The C-terminal domain-containing minor tail protein gp31 poses a mixed chemical problem. Its site joins a helix bearing both acidic and nonpolar side chains to a largely hydrophobic sheet with backbone groups available for hydrogen bonding. Here a 78-residue minibinder is mutated against it.

Target sequence: MLRTDWVDSVGQKVNAAFLNQLGEEHNDMLDQIAALLEALDGLSLRVLTQAAFDALTTKDPDTVYLVKP

Starting binder: SSPFLPPPETLERLADRNPSSPEQRRKAVQIGDRVLDAAEAGRSAVIPVDGLPDDDDLLLRAVQVGILIAQYERAQRS

All structures are computer models, and the binding effects are predictions drawn from them rather than measurements. Each step is compared with the current lead, the best design so far. Residues belong to the binder unless marked as the target's.

## Step 1

Problem: What follows from R13Q in helix 1, V46Q and I47Q in the strand, and D54R in a loop?

Solution: The set is predicted to be deleterious and is dropped. Q47 keeps its backbone hydrogen bonds but loses target L66, while Q46 still meets target F53. Q13 gives up the salt bridge to target D28, and R54 brings positive charge beside target K68. Both poorer packing and poorer charge matching may contribute.

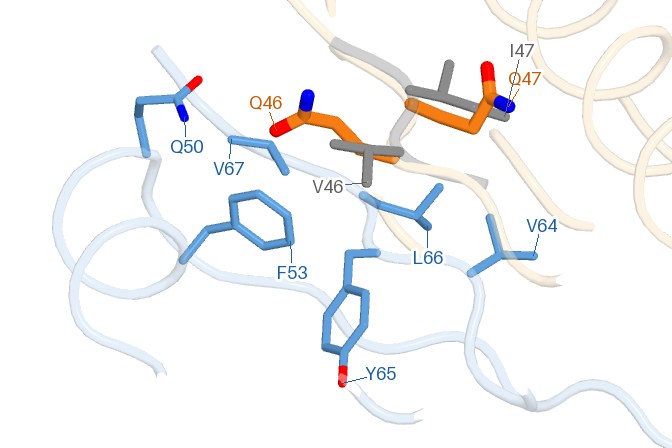
I47Q and V46Q near target F53, V64 and L66, with old side chains gray, new ones orange and target residues blue. In every panel, a dashed line is a polar contact in that particular model; the description keeps to bonds found in a majority of the models.

## Step 2

Problem: How do A45K in the strand and L60F in helix 3 fare?

Solution: They are predicted to be neutral, so the starting design stays. K45 retains the backbone hydrogen bond to target Y65, which needs no particular side chain. F60 covers target L45 and V47 as leucine does, suggesting that this patch accepts either hydrophobe.

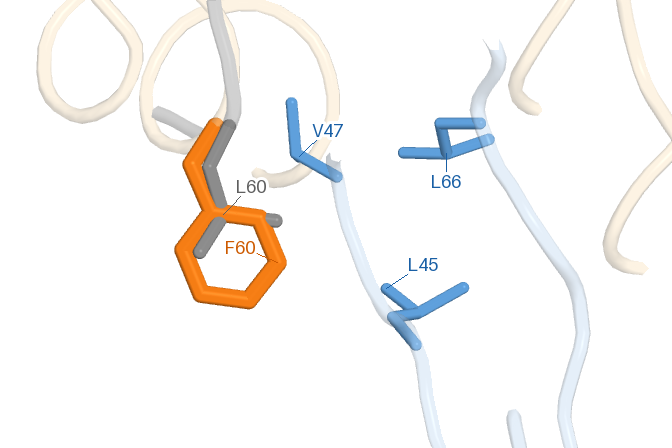
L60F beside target L45, V47 and L66.

## Step 3

Problem: What about R13F with the loop mutation S44K?

Solution: The prediction is deleterious, and neither is kept. Uncharged F13 cannot form a salt bridge with target D28, and K44 still touches target P61 but loses the backbone hydrogen bond to it. Either loss could be responsible.

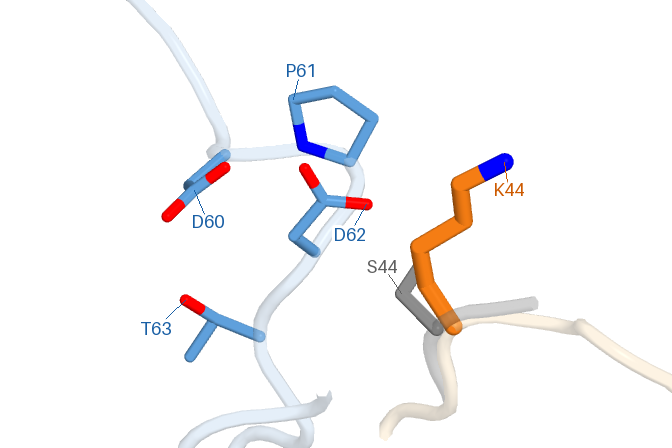
S44K beside target D60, P61 and D62.

## Step 4

Problem: Helix 3 receives R61Y and Q64E. What is the effect?

Solution: This pair is predicted to be beneficial and enters the current lead. Y61 grazes target Q32, where arginine has no stable contact, and E64 lies against target L36 as glutamine does. Elsewhere, P6 gains target D31 and L14 gains target D28. A closer fit along the target helix is plausible, though neither mutation can be credited alone.

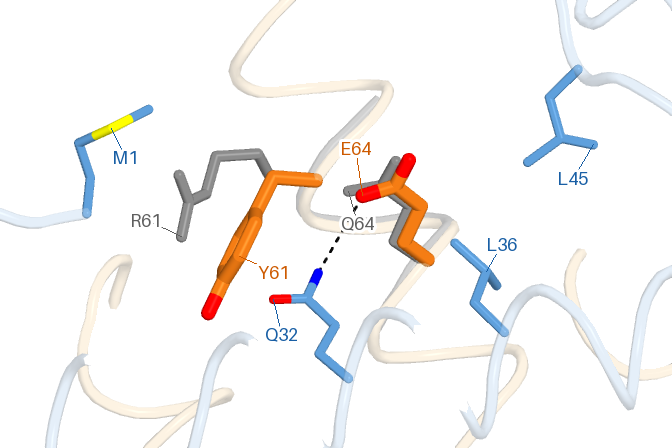
Q64E and R61Y near target Q32 and L36.

## Step 5

Problem: What comes of P3D and P6L in the opening loop, T10V in helix 1 and I31V in helix 2?

Solution: Together they are predicted to be beneficial, and all four join the current lead. L6 meets target D31 and A35 as proline does, and V31 remains marginal to target L66. D3 loses a faint contact with target E38, and V10 eases off target D28. D50 gains target P69, while L36 loosens from target A39. These contacts do not clearly explain the gain.

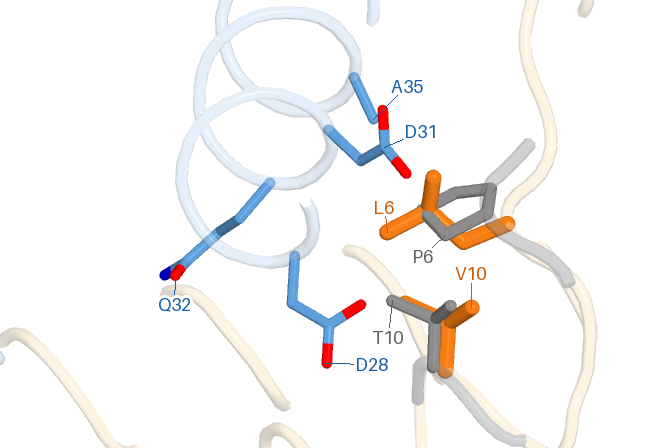
P6L and T10V near target D28, D31 and A35.

## Step 6

Problem: How does the design respond to R43N and D50N in loops, plus L59M and V65D in helix 3?

Solution: A strongly deleterious effect is predicted, and the set is discarded. No reliable binding arrangement emerges, so the new contacts are unknown. In the current lead, L59 rests on target V47 and K68, and D50 on target P69. V65 has no stable target contact, so aspartate there might instead disturb the binder's fold.

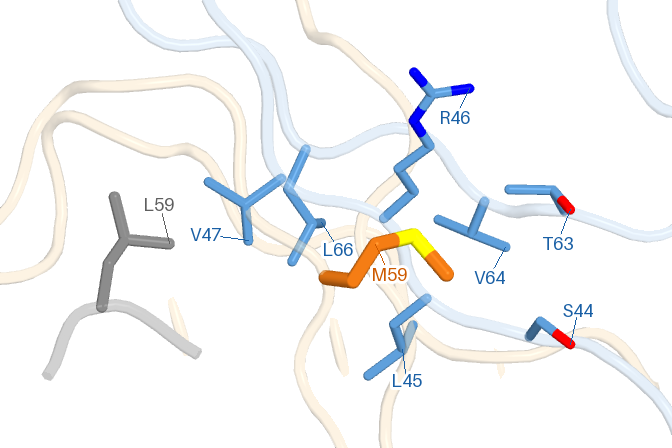
L59M, overlaid on the current lead's pose, near target L45, V47 and L66.

## Step 7

Problem: What happens with V10T, R13L and R17G in helix 1, alongside L60R?

Solution: These are predicted to be strongly deleterious and are not kept. All three helix 1 positions disengage, costing the salt bridges from R13 to target E24 and D28 and the contact of R17 with target M29. R60 keeps target V47 but loses target L45, and its charge probably suits that nonpolar patch poorly.

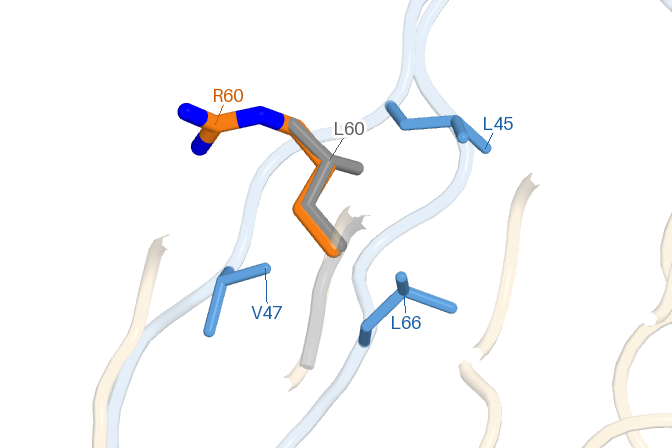
L60R beside target L45 and V47.

## Step 8

Problem: What do L6N, the strand mutation P48A, and D56T and E64P in helix 3 do?

Solution: The combination is set aside, predicted to be strongly deleterious. N6 leaves target D31 and A35, and T56 replaces the salt bridge to target K68 with a hydrogen bond. Position 48 still skims target V67. P64 retains target L36, but proline lacks a backbone NH and may distort the helix.

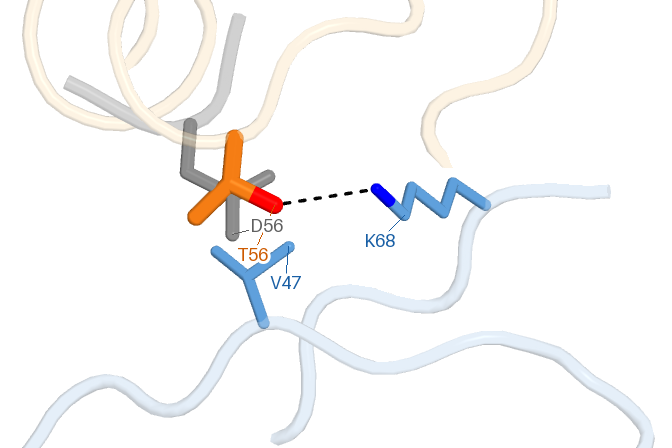
D56T beside target V47 and K68.

## Step 9

Problem: V49M, just past the strand, and L60I both preserve hydrophobicity. What results?

Solution: The pair is predicted to be deleterious, leaving the current lead unchanged. M49 loses target K68, and I60 loses target L45. Shape seems to matter as well: isoleucine branches close to the backbone and may not span the patch as leucine and phenylalanine do.

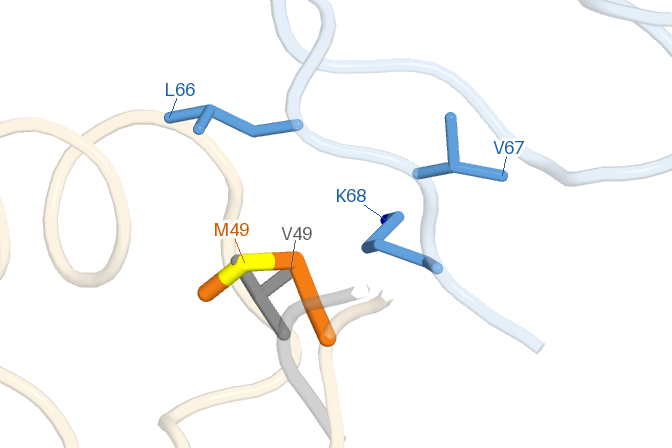
V49M beside target L66, V67 and K68.

## Step 10

Problem: How do the N-terminal S1M and the helix 3 mutations Y61R, E64A and L68A fare?

Solution: Predicted to be strongly deleterious, they are dropped. M1 loses the hydrogen bond to target E38, and R61 the light touch on target Q32. A64 no longer reaches target L36, nor A68 target Q32 and A35. The short alanines probably leave the facing helices underpacked.

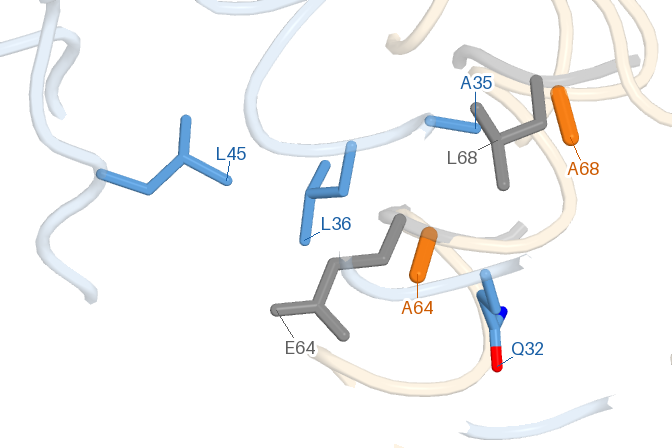
E64A and L68A near target Q32, A35 and L36.

## Step 11

Problem: What is the effect of I47H with V49A?

Solution: It is predicted to be strongly deleterious, so both are discarded. H47 leaves target V64 and L66 and hydrogen-bonds to target Q50, while A49 disengages. Both lose their backbone hydrogen bonds, and the binder shifts so that S44 and V46 pair with target Y65. The original hydrophobic side chains appear to hold the strand in register.

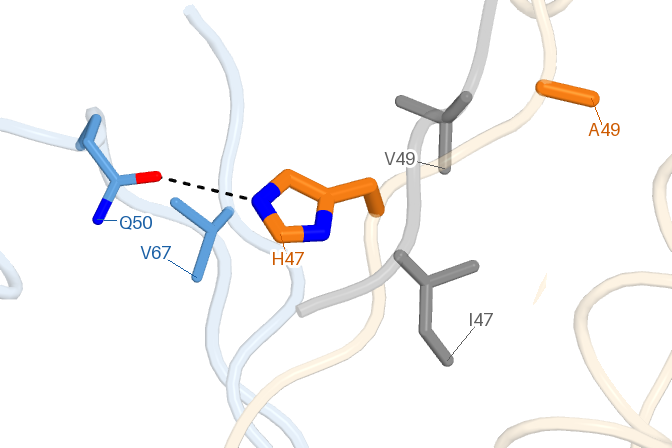
I47H and V49A near target Q50 and V67, with the old binder overlaid on the new pose.

## Step 12

Problem: What follows from combining L6F, R17Q, A45T and Y61V?

Solution: The predicted effect is strongly deleterious, and none is retained. F6 adds target Q32 and T45 adds target V64, but Q17 leaves target M29 and V61 leaves target Q32. R13 also loses its salt bridge to target E24, and L14 its contact with target D28. The loosening of helix 1 may outweigh the additions.

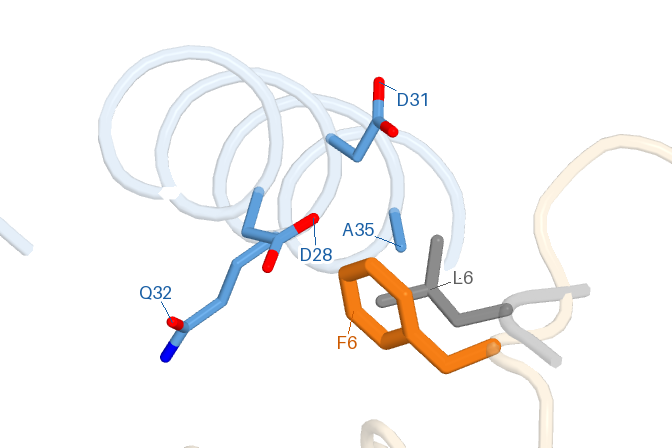
L6F near target D31, Q32 and A35.

## Step 13

Problem: What do V31I, D54S, L60D and V63I do together?

Solution: They are predicted to be strongly deleterious and go no further. D60 loses target L45 and only brushes target V47, which D56 and L59 also release. S54 loses the hydrogen bond to target K68, while positions 31 and 63 keep their contacts. A carboxylate facing nonpolar residues is a likely cause, though it is not isolated.

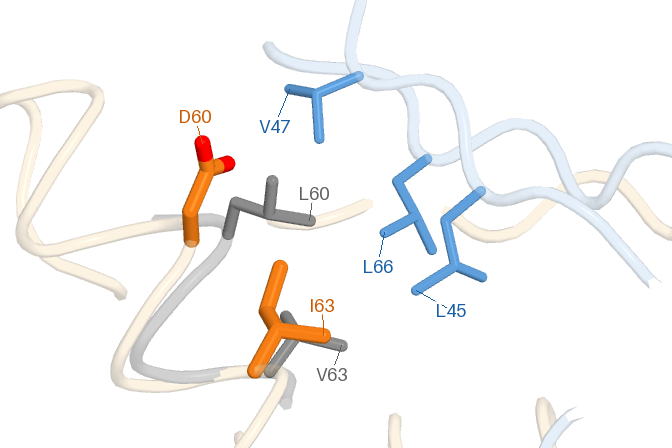
L60D and V63I beside target L45, V47 and L66.

## Step 14

Problem: How does L14Y in helix 1 fare with L60E?

Solution: This variant is predicted to be deleterious, so the current lead stands. Y14 keeps target Q32 but loses target D28, and R13 parts from target E24. E60 scarcely reaches target L45 and V47, again suggesting that charge fits poorly here.

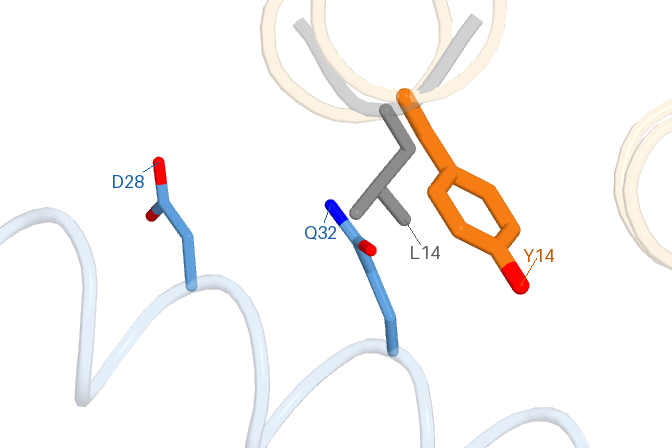
L14Y beside target D28 and Q32.

## Step 15

Problem: L36F enlarges a helix 2 side chain, and I47V shortens one in the strand. What results?

Solution: A deleterious effect is predicted, and the pair is dropped. F36 sits more fully on target A39. The binder's V47 keeps its backbone hydrogen bonds but loses target V64 and L66, suggesting that isoleucine's extra carbon provides useful packing.

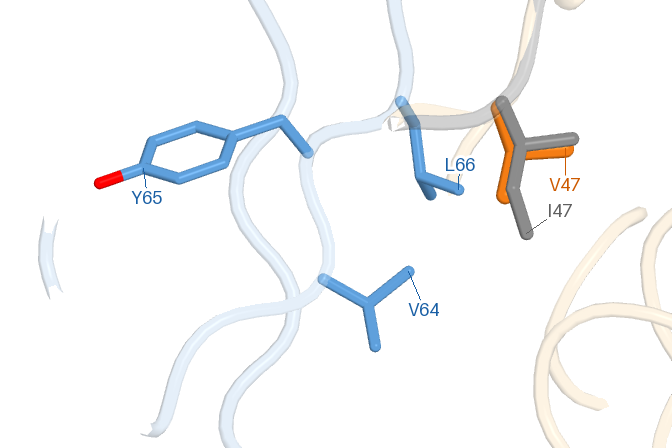
I47V beside target V64, Y65 and L66.

## Step 16

Problem: What happens with V49W and E64L?

Solution: The two are rejected, predicted to be strongly deleterious. The complex cannot be modelled with confidence, so the cause is uncertain. Tryptophan may be too bulky where valine nestles against target L66, V67 and K68, but replacing E64 beside target L36 could also matter.

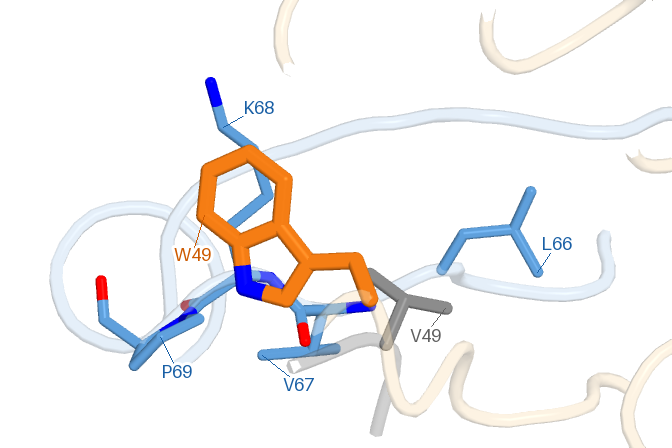
V49W, overlaid on the current lead's pose, near target L66, V67 and K68.

## Step 17

Problem: What comes of L14I, A39F, D56A and L68S, spread over the three helices?

Solution: The set is predicted to be strongly deleterious and is not adopted. With no trustworthy placement, only the old contacts offer clues. F39 may crowd target L40, A56 cannot form the salt bridge to target K68, and S68 offers little nonpolar surface to target Q32 and A35.

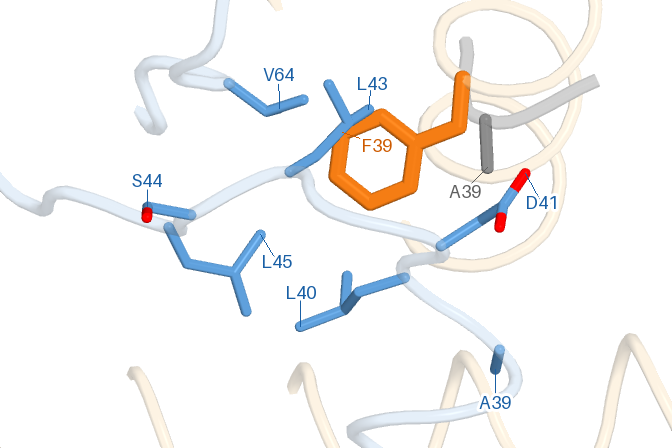
A39F, overlaid on the current lead's pose, near target L40, L43 and L45.

## What this target wants

The best design carries R61Y and Q64E from step 4 and P3D, P6L, T10V and I31V from step 5. Relative to the start, these are together predicted to be strongly beneficial.

Final binder: SSDFLLPPEVLERLADRNPSSPEQRRKAVQVGDRVLDAAEAGRSAVIPVDGLPDDDDLLLYAVEVGILIAQYERAQRS

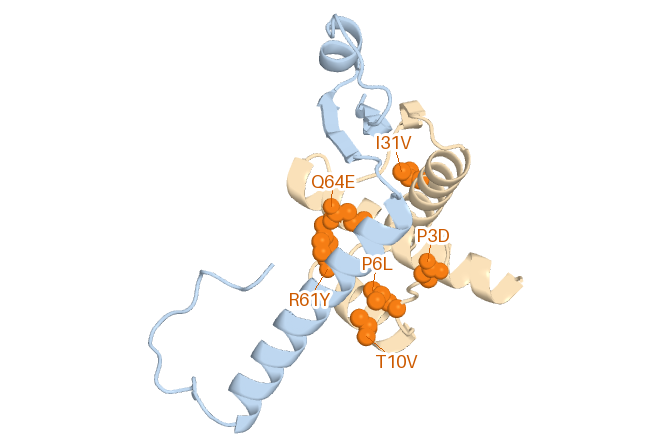
The final complex, with the target pale blue, the binder pale orange and mutated side chains as orange spheres.

The predictions favor backbone pairing from A45, I47 and V49 to target Y65 and V67, supported by isoleucine at 47 and valine at 49. Beside this, they favor a hydrophobic face of L59, V63 and leucine or phenylalanine at 60 over target L45, V47 and L66. Along the target helix, L6, L14, E64, I67 and L68 supply the packing. Complementary charges flank these surfaces, with R13 facing target E24 and D28, and D56 facing target K68.

Because the mutations come in groups, individual preferences remain inferences. The predictions argue against charge at 60, resizing 47 or 49, removing the salt bridges, adding positive charge near target K68, and placing proline at 64 or very short side chains at 64 and 68.